Side-chain substitutions in a minibinder against PhoU

The target is the phosphate-specific transport system accessory protein PhoU: MSIIMEKEIKKLEKLVSNISVKVEENLNEVIKALIDSNVSSAKSIKEKDNEIDLLEIEVEEECLKILALHQPVAIDLRYIIAVLKINNDLERIGDLTTNIARVVIVLSKENKVRVPDTIPQMTDIVLKMLKKSLDSLFSKNLKLASKVQSYDDEVDQLNADMYKMVQNAINDGSGSISQLFPLLSVSRYLERIADHATNIAEDVEYYVKGKITRHHQ

The starting design is a minibinder of 70 residues: SVEARMAEIKAQMFEVVAQFGETDDQINDVYDDDSLSREEKDEKVAVLEAREDELIERMKELDAQMKALQ

All structures and effects described here come from computation, not experiment.

The binder lays two helices against a largely helical face of PhoU. At one end, its Met13, Phe14, Val16, Val17, Phe20, Ile56 and Met59 cover a hydrophobic patch around target Ile170, Ile177 and Phe181. Farther along, acidic binder residues meet target Arg92, Arg102, Arg188 and Arg192. Each variant is made from, and compared with, the best design so far, called the template.

1. With M59R, predicted binding suffers greatly. Binder Met59 rests against target Ile177 and Phe181, whereas the arginine variant cannot be placed reliably on PhoU. A likely reason is that a charged group is costly to bury in this hydrophobic patch. The starting design remains the template.

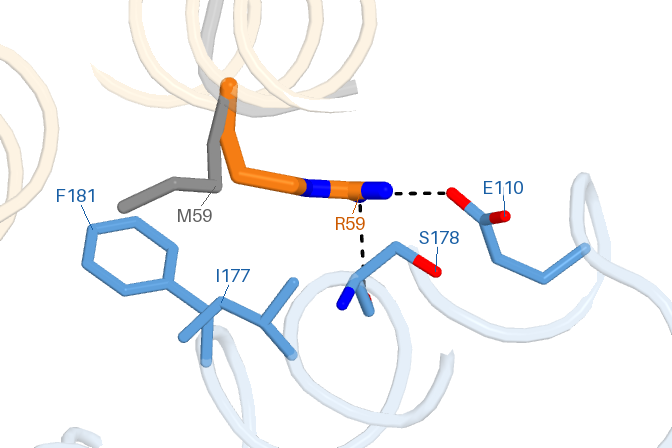
M59R near target Ile177 and Phe181, with the old side chain in gray, the new one in orange and target residues in blue. Only one of the repeated predictions is pictured each time, with dashes for its possible hydrogen bonds; the text counts only contacts that most of the models share.

2. For the binder carrying N28G, the modelled association with PhoU is favored over that of the template. Binder Asn28 hydrogen-bonds to target Arg92 and Arg192, while glycine makes no lasting contact here. Nearby, binder Asp24 gains hydrogen bonds to target Tyr163 and Arg188, so removing the side chain may let the first helix settle better. This variant becomes the template.

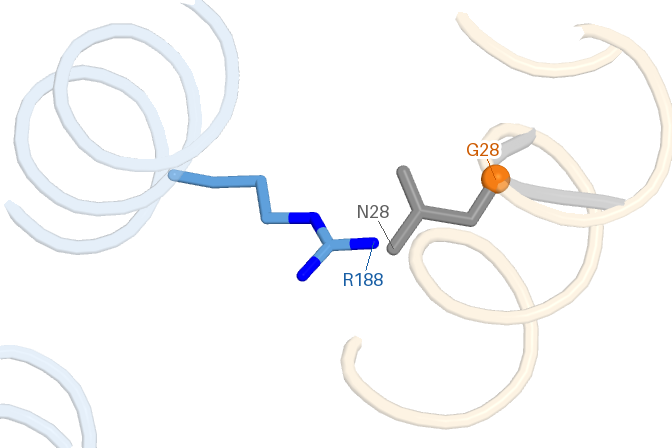
N28G near target Arg188, with the old binder laid onto the new pose.

3. Given F14A/Q70V, the variant is expected to fall short of the template in binding. Binder Phe14 lies against target Gln167, Ile170 and Asn171, a surface that alanine hardly reaches. Binder Val70 loses the glutamine's hydrogen bond to the backbone of target Gly173. Either loss could contribute, and neither substitution is kept.

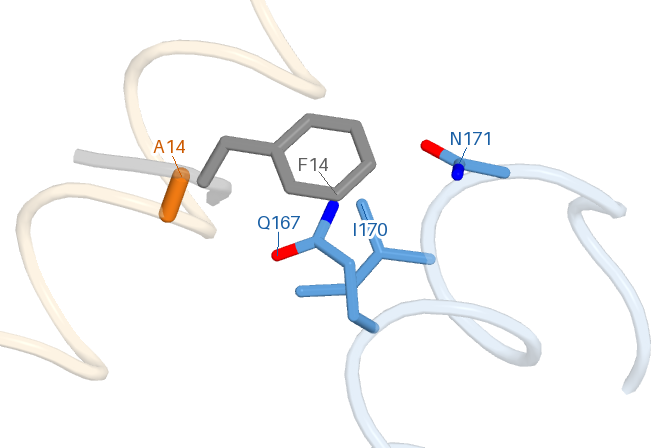
F14A beside target Gln167, Ile170 and Asn171.

4. After D63Y, computed binding persists essentially unchanged. Binder Asp63 hydrogen-bonds to target Ser178, while tyrosine instead leans on target Ser174, Gly175 and Ile177. The added packing may roughly repay the lost polar contacts. The template keeps Asp63.

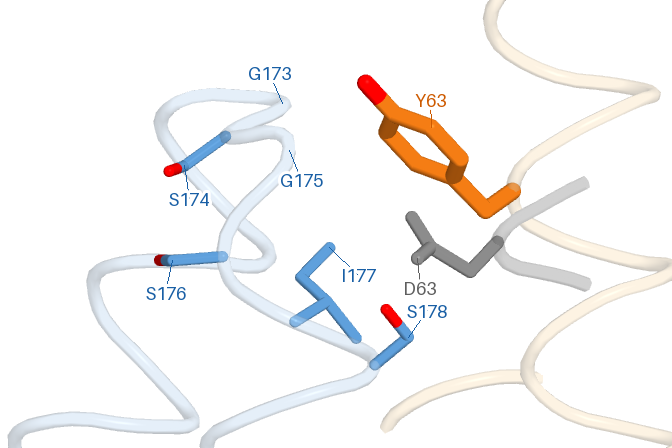
D63Y beside the target stretch from Gly173 to Ser178.

5. Checked in silico, F14I/Y31L looks like a downgrade in binding. Binder Ile14 still touches target Ile170 but gives up Gln167 and Asn171. Binder Leu31 hydrogen-bonds through its backbone to target Arg92, without the tyrosine's packing against Arg92 and Arg192. Both smaller side chains cover less of the target, though their effects cannot be separated. The pair is dropped.

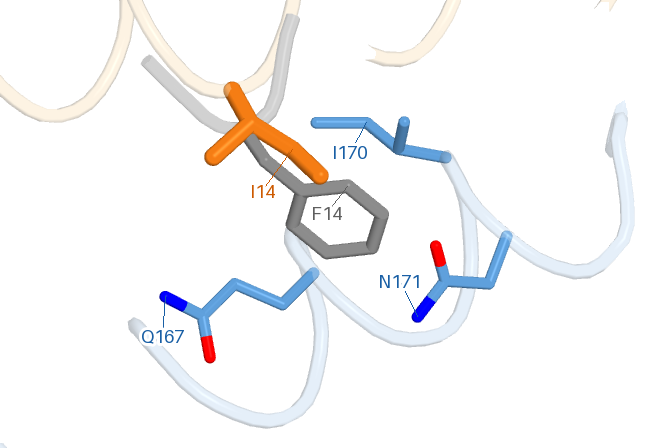
F14I beside target Gln167, Ile170 and Asn171.

6. Predicted affinity after F20Q/D63E stands above that of the template. Binder Gln20 stays against target Phe181, loses the ring's contact with Leu184 and adds a hydrogen bond to Ser185. Binder Glu63, one methylene longer than aspartate, keeps the bonds to target Ser178 and also reaches the backbone of Ile177. Both plausibly satisfy polar groups at the rim of the hydrophobic patch, but neither can be credited alone. Both enter the template.

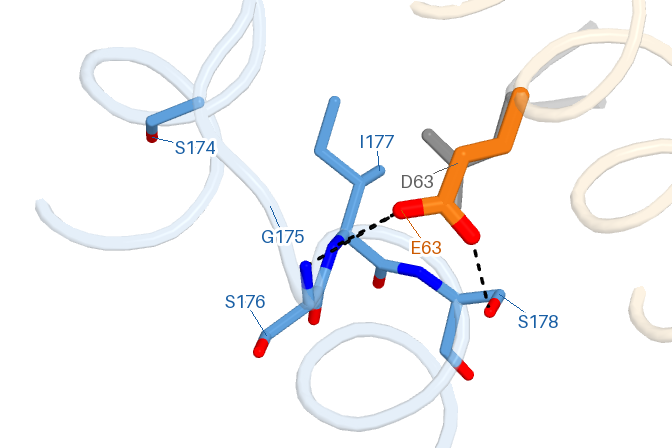
D63E beside the target stretch from Ser174 to Ser178.

7. With M59R/E63I, modelled binding suffers severely. The binder shifts, and its Arg59 hydrogen-bonds to target Ser185 and the Phe181 backbone while losing the methionine's contact with Ile177. Binder Ile63 touches target Ser178 and Phe181 but cannot replace the glutamate's hydrogen bonds. Since M59R alone also fares badly, arginine is probably a major cause despite its new bonds. The template is unchanged.

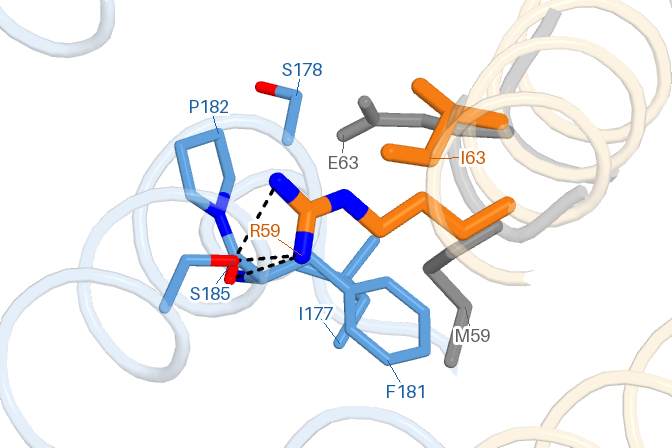
M59R/E63I near target Ile177, Ser178, Phe181 and Ser185, with the old binder laid onto the new pose.

8. For the binder carrying R38Q, the predicted association is on par with that of the template. Binder Arg38 forms salt bridges with target Glu91 and Asp95, which glutamine only grazes. These bridges seem to add little net benefit, perhaps because water competes well for the charges. Arg38 stays.

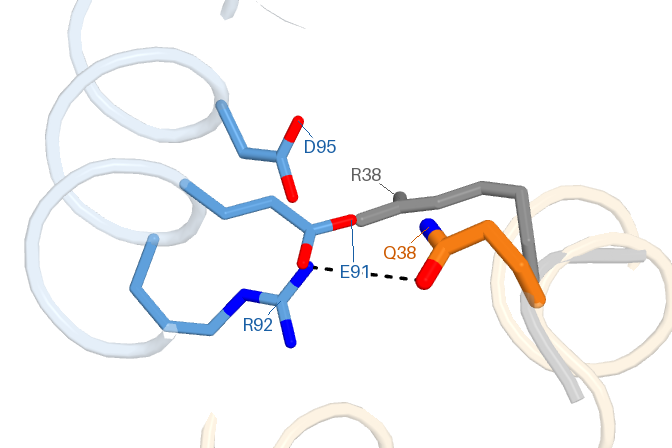
R38Q near target Glu91, Arg92 and Asp95.

9. Given M13W, the variant is expected to roughly equal the template in binding. Tryptophan sits against target Ile170 and Ile177, as methionine does, while contacts elsewhere are both gained and lost. The site apparently accepts a larger hydrophobic group without rewarding it. The template retains Met13.

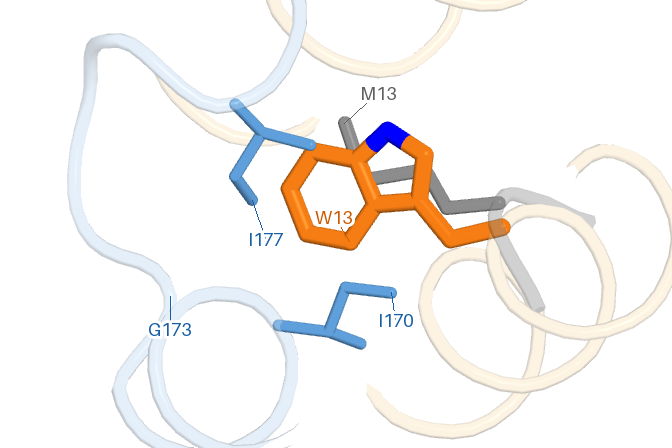
M13W beside target Ile170, Gly173 and Ile177.

10. After D29P, computed binding remains about the same. Proline removes the salt bridge from binder Asp29 to target Arg192, but binder Asp24 and Ile27 pick up contacts with that arginine, which may compensate. Proline often disturbs a helix, and the contacts do not explain why it is tolerated here. It is not carried forward.

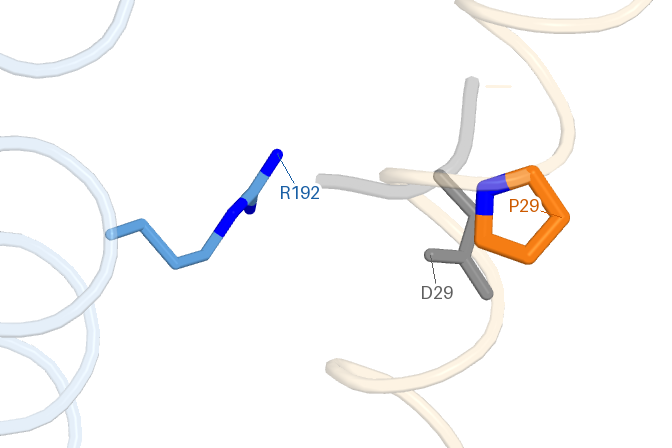
D29P near target Arg192.

11. Checked in silico, Y31D looks like a wash for binding. In the current template, Tyr31 lies against target Asp95 and Leu96 and hydrogen-bonds to Asn99. Aspartate exchanges these contacts for a salt bridge to target Arg92, in what appears to be an even trade. The template keeps its tyrosine.

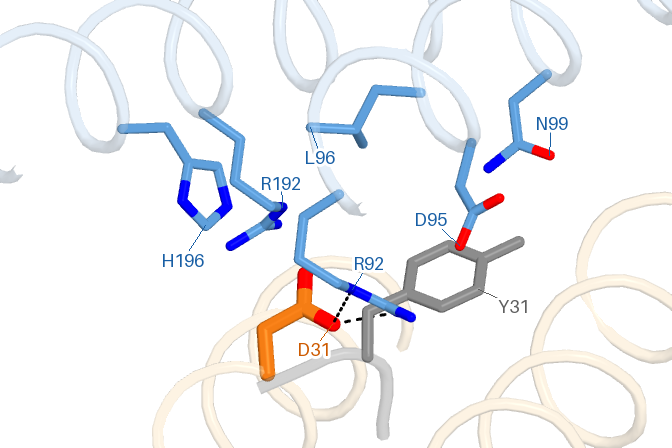
Y31D among target Arg92, Asp95, Leu96 and Asn99.

12. Modelled affinity after E52L stands above that of the template. Binder Glu52 hydrogen-bonds to target Tyr189, whereas leucine only brushes Ser185 and Tyr189. Elsewhere, binder Gln20 gains a hydrogen bond to the backbone of target Phe181, the binder's Gly21 backbone bonds to target Arg188, and binder Met59 meets target Ser178. Removing a charge that is costly to bury may let these residues seat better. Leu52 joins the template.

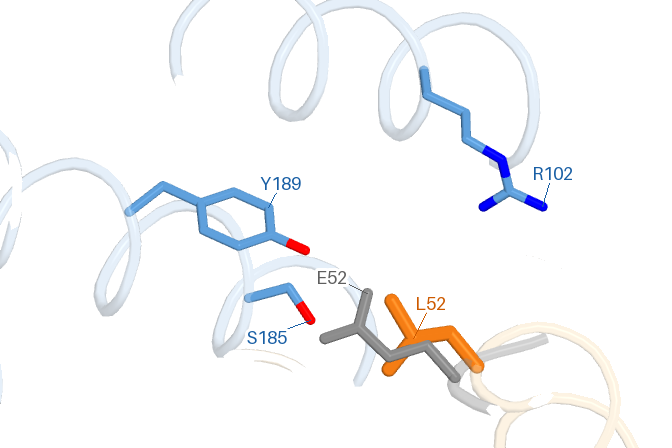
E52L near target Arg102, Ser185 and Tyr189.

13. With Y31F, predicted binding is largely unaffected. Phenylalanine preserves the ring's contacts with target Asp95, Leu96 and Asn99 and loses only the hydrogen bond to Asn99. This suggests that the hydroxyl contributes little. The template stays as it is.

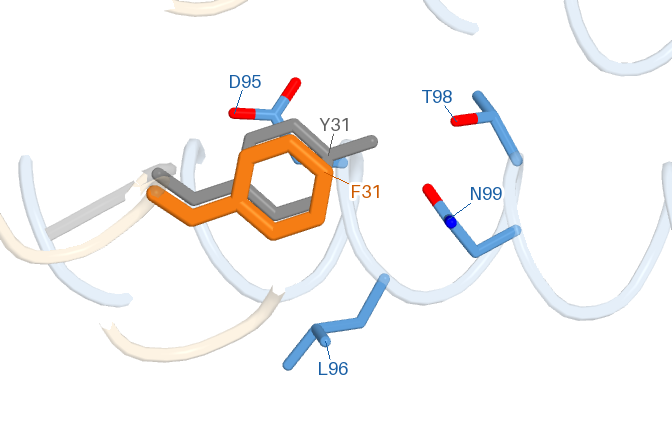
Y31F beside target Asp95, Leu96, Thr98 and Asn99.

14. For the binder carrying V17I, the computed association is on par with that of the template. Valine and isoleucine both nestle against target Tyr163, Phe181 and Leu184, so the extra carbon seems to fit without finding a new partner. Binder Val17 is retained.

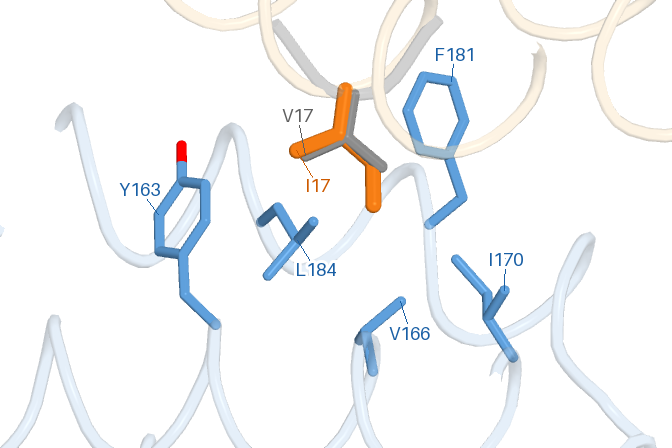
V17I among target Tyr163, Phe181 and Leu184.

15. Given K10Q/R38D, the variant is expected to fall far short of the template in binding. Binder Gln10 hydrogen-bonds to target Asn171 but lacks the lysine's packing against Ile170 and Asn171. Binder Asp38 loses the salt bridges to target Glu91 and Asp95. The binder shifts, and its Met13 and Phe14 leave target Ile170. Because R38Q is tolerated, lost bridges alone are an unlikely explanation; repulsion from the target's acids, lost lysine packing or both may be responsible. Neither substitution is kept.

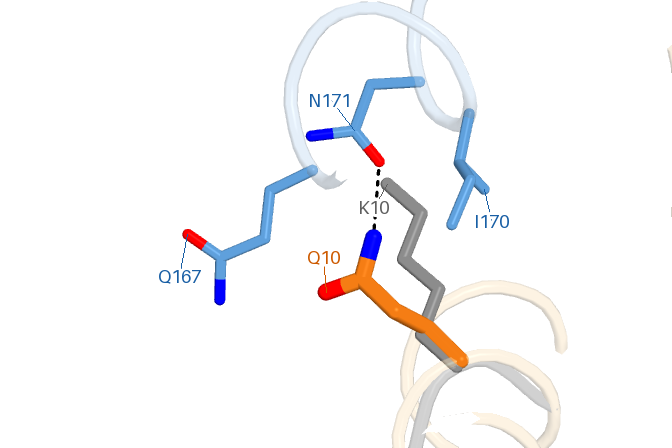
K10Q near target Gln167, Ile170 and Asn171, with the old binder laid onto the new pose.

16. After I27M/K60L, predicted binding deteriorates. Binder position 27 has only glancing contact with PhoU before and after. Binder Leu60 touches target Ser178 but forfeits the lysine's salt bridge to target Glu110. That loss is a plausible cause, although the two substitutions are not tested separately. The template is unchanged.

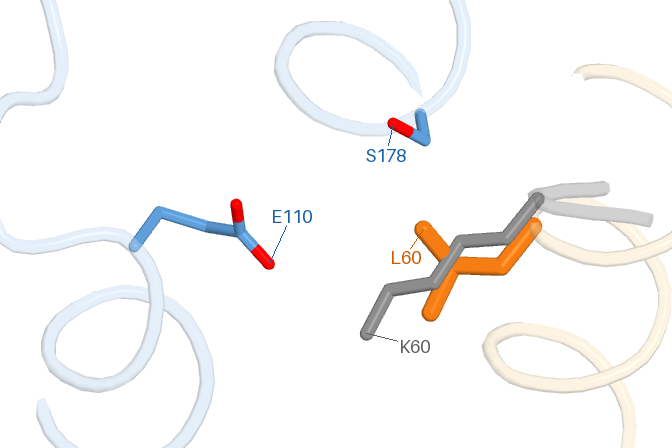
K60L near target Glu110 and Ser178.

The best design overall is variant 12, which carries F20Q/N28G/E52L/D63E. Its interface is modelled with confidence, and it is predicted to bind far better than the starting design.

Its sequence is: SVEARMAEIKAQMFEVVAQQGETDDQIGDVYDDDSLSREEKDEKVAVLEARLDELIERMKELEAQMKALQ

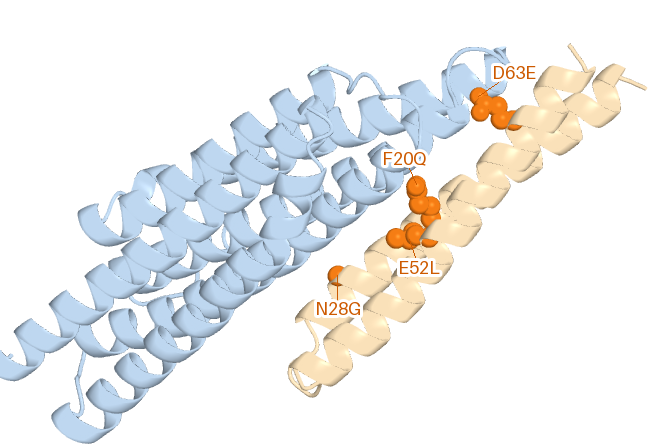
The whole final complex, with PhoU in pale blue, the binder in pale orange and the side chains that differ from the start as orange spheres.

Against PhoU, the predictions favor a binder that covers target Ile170, Ile177 and Phe181 with nonpolar side chains. On the binder, that means methionine at 59, probably an aromatic ring at 14, and hydrophobic residues at 13 and 17, where extra bulk brings no gain. At the rim of this patch, they favor binder Gln20 and Glu63 together, hydrogen-bonding to target Ser185, Ser178 and nearby backbone. They also favor glycine at binder position 28 and leucine at 52, both replacing side chains that form hydrogen bonds, so a visible contact is not always worth keeping.

The favored design faces the target's arginines with acidic residues and pairs its Lys60 with target Glu110, while binder positions 29, 31 and 38 each tolerate some change. The clearest thing to avoid is arginine at binder position 59. Paired substitutions also argue, less directly, against shrinking binder Phe14, replacing its Lys10 or Lys60, or placing an acid at 38 opposite target Glu91 and Asp95.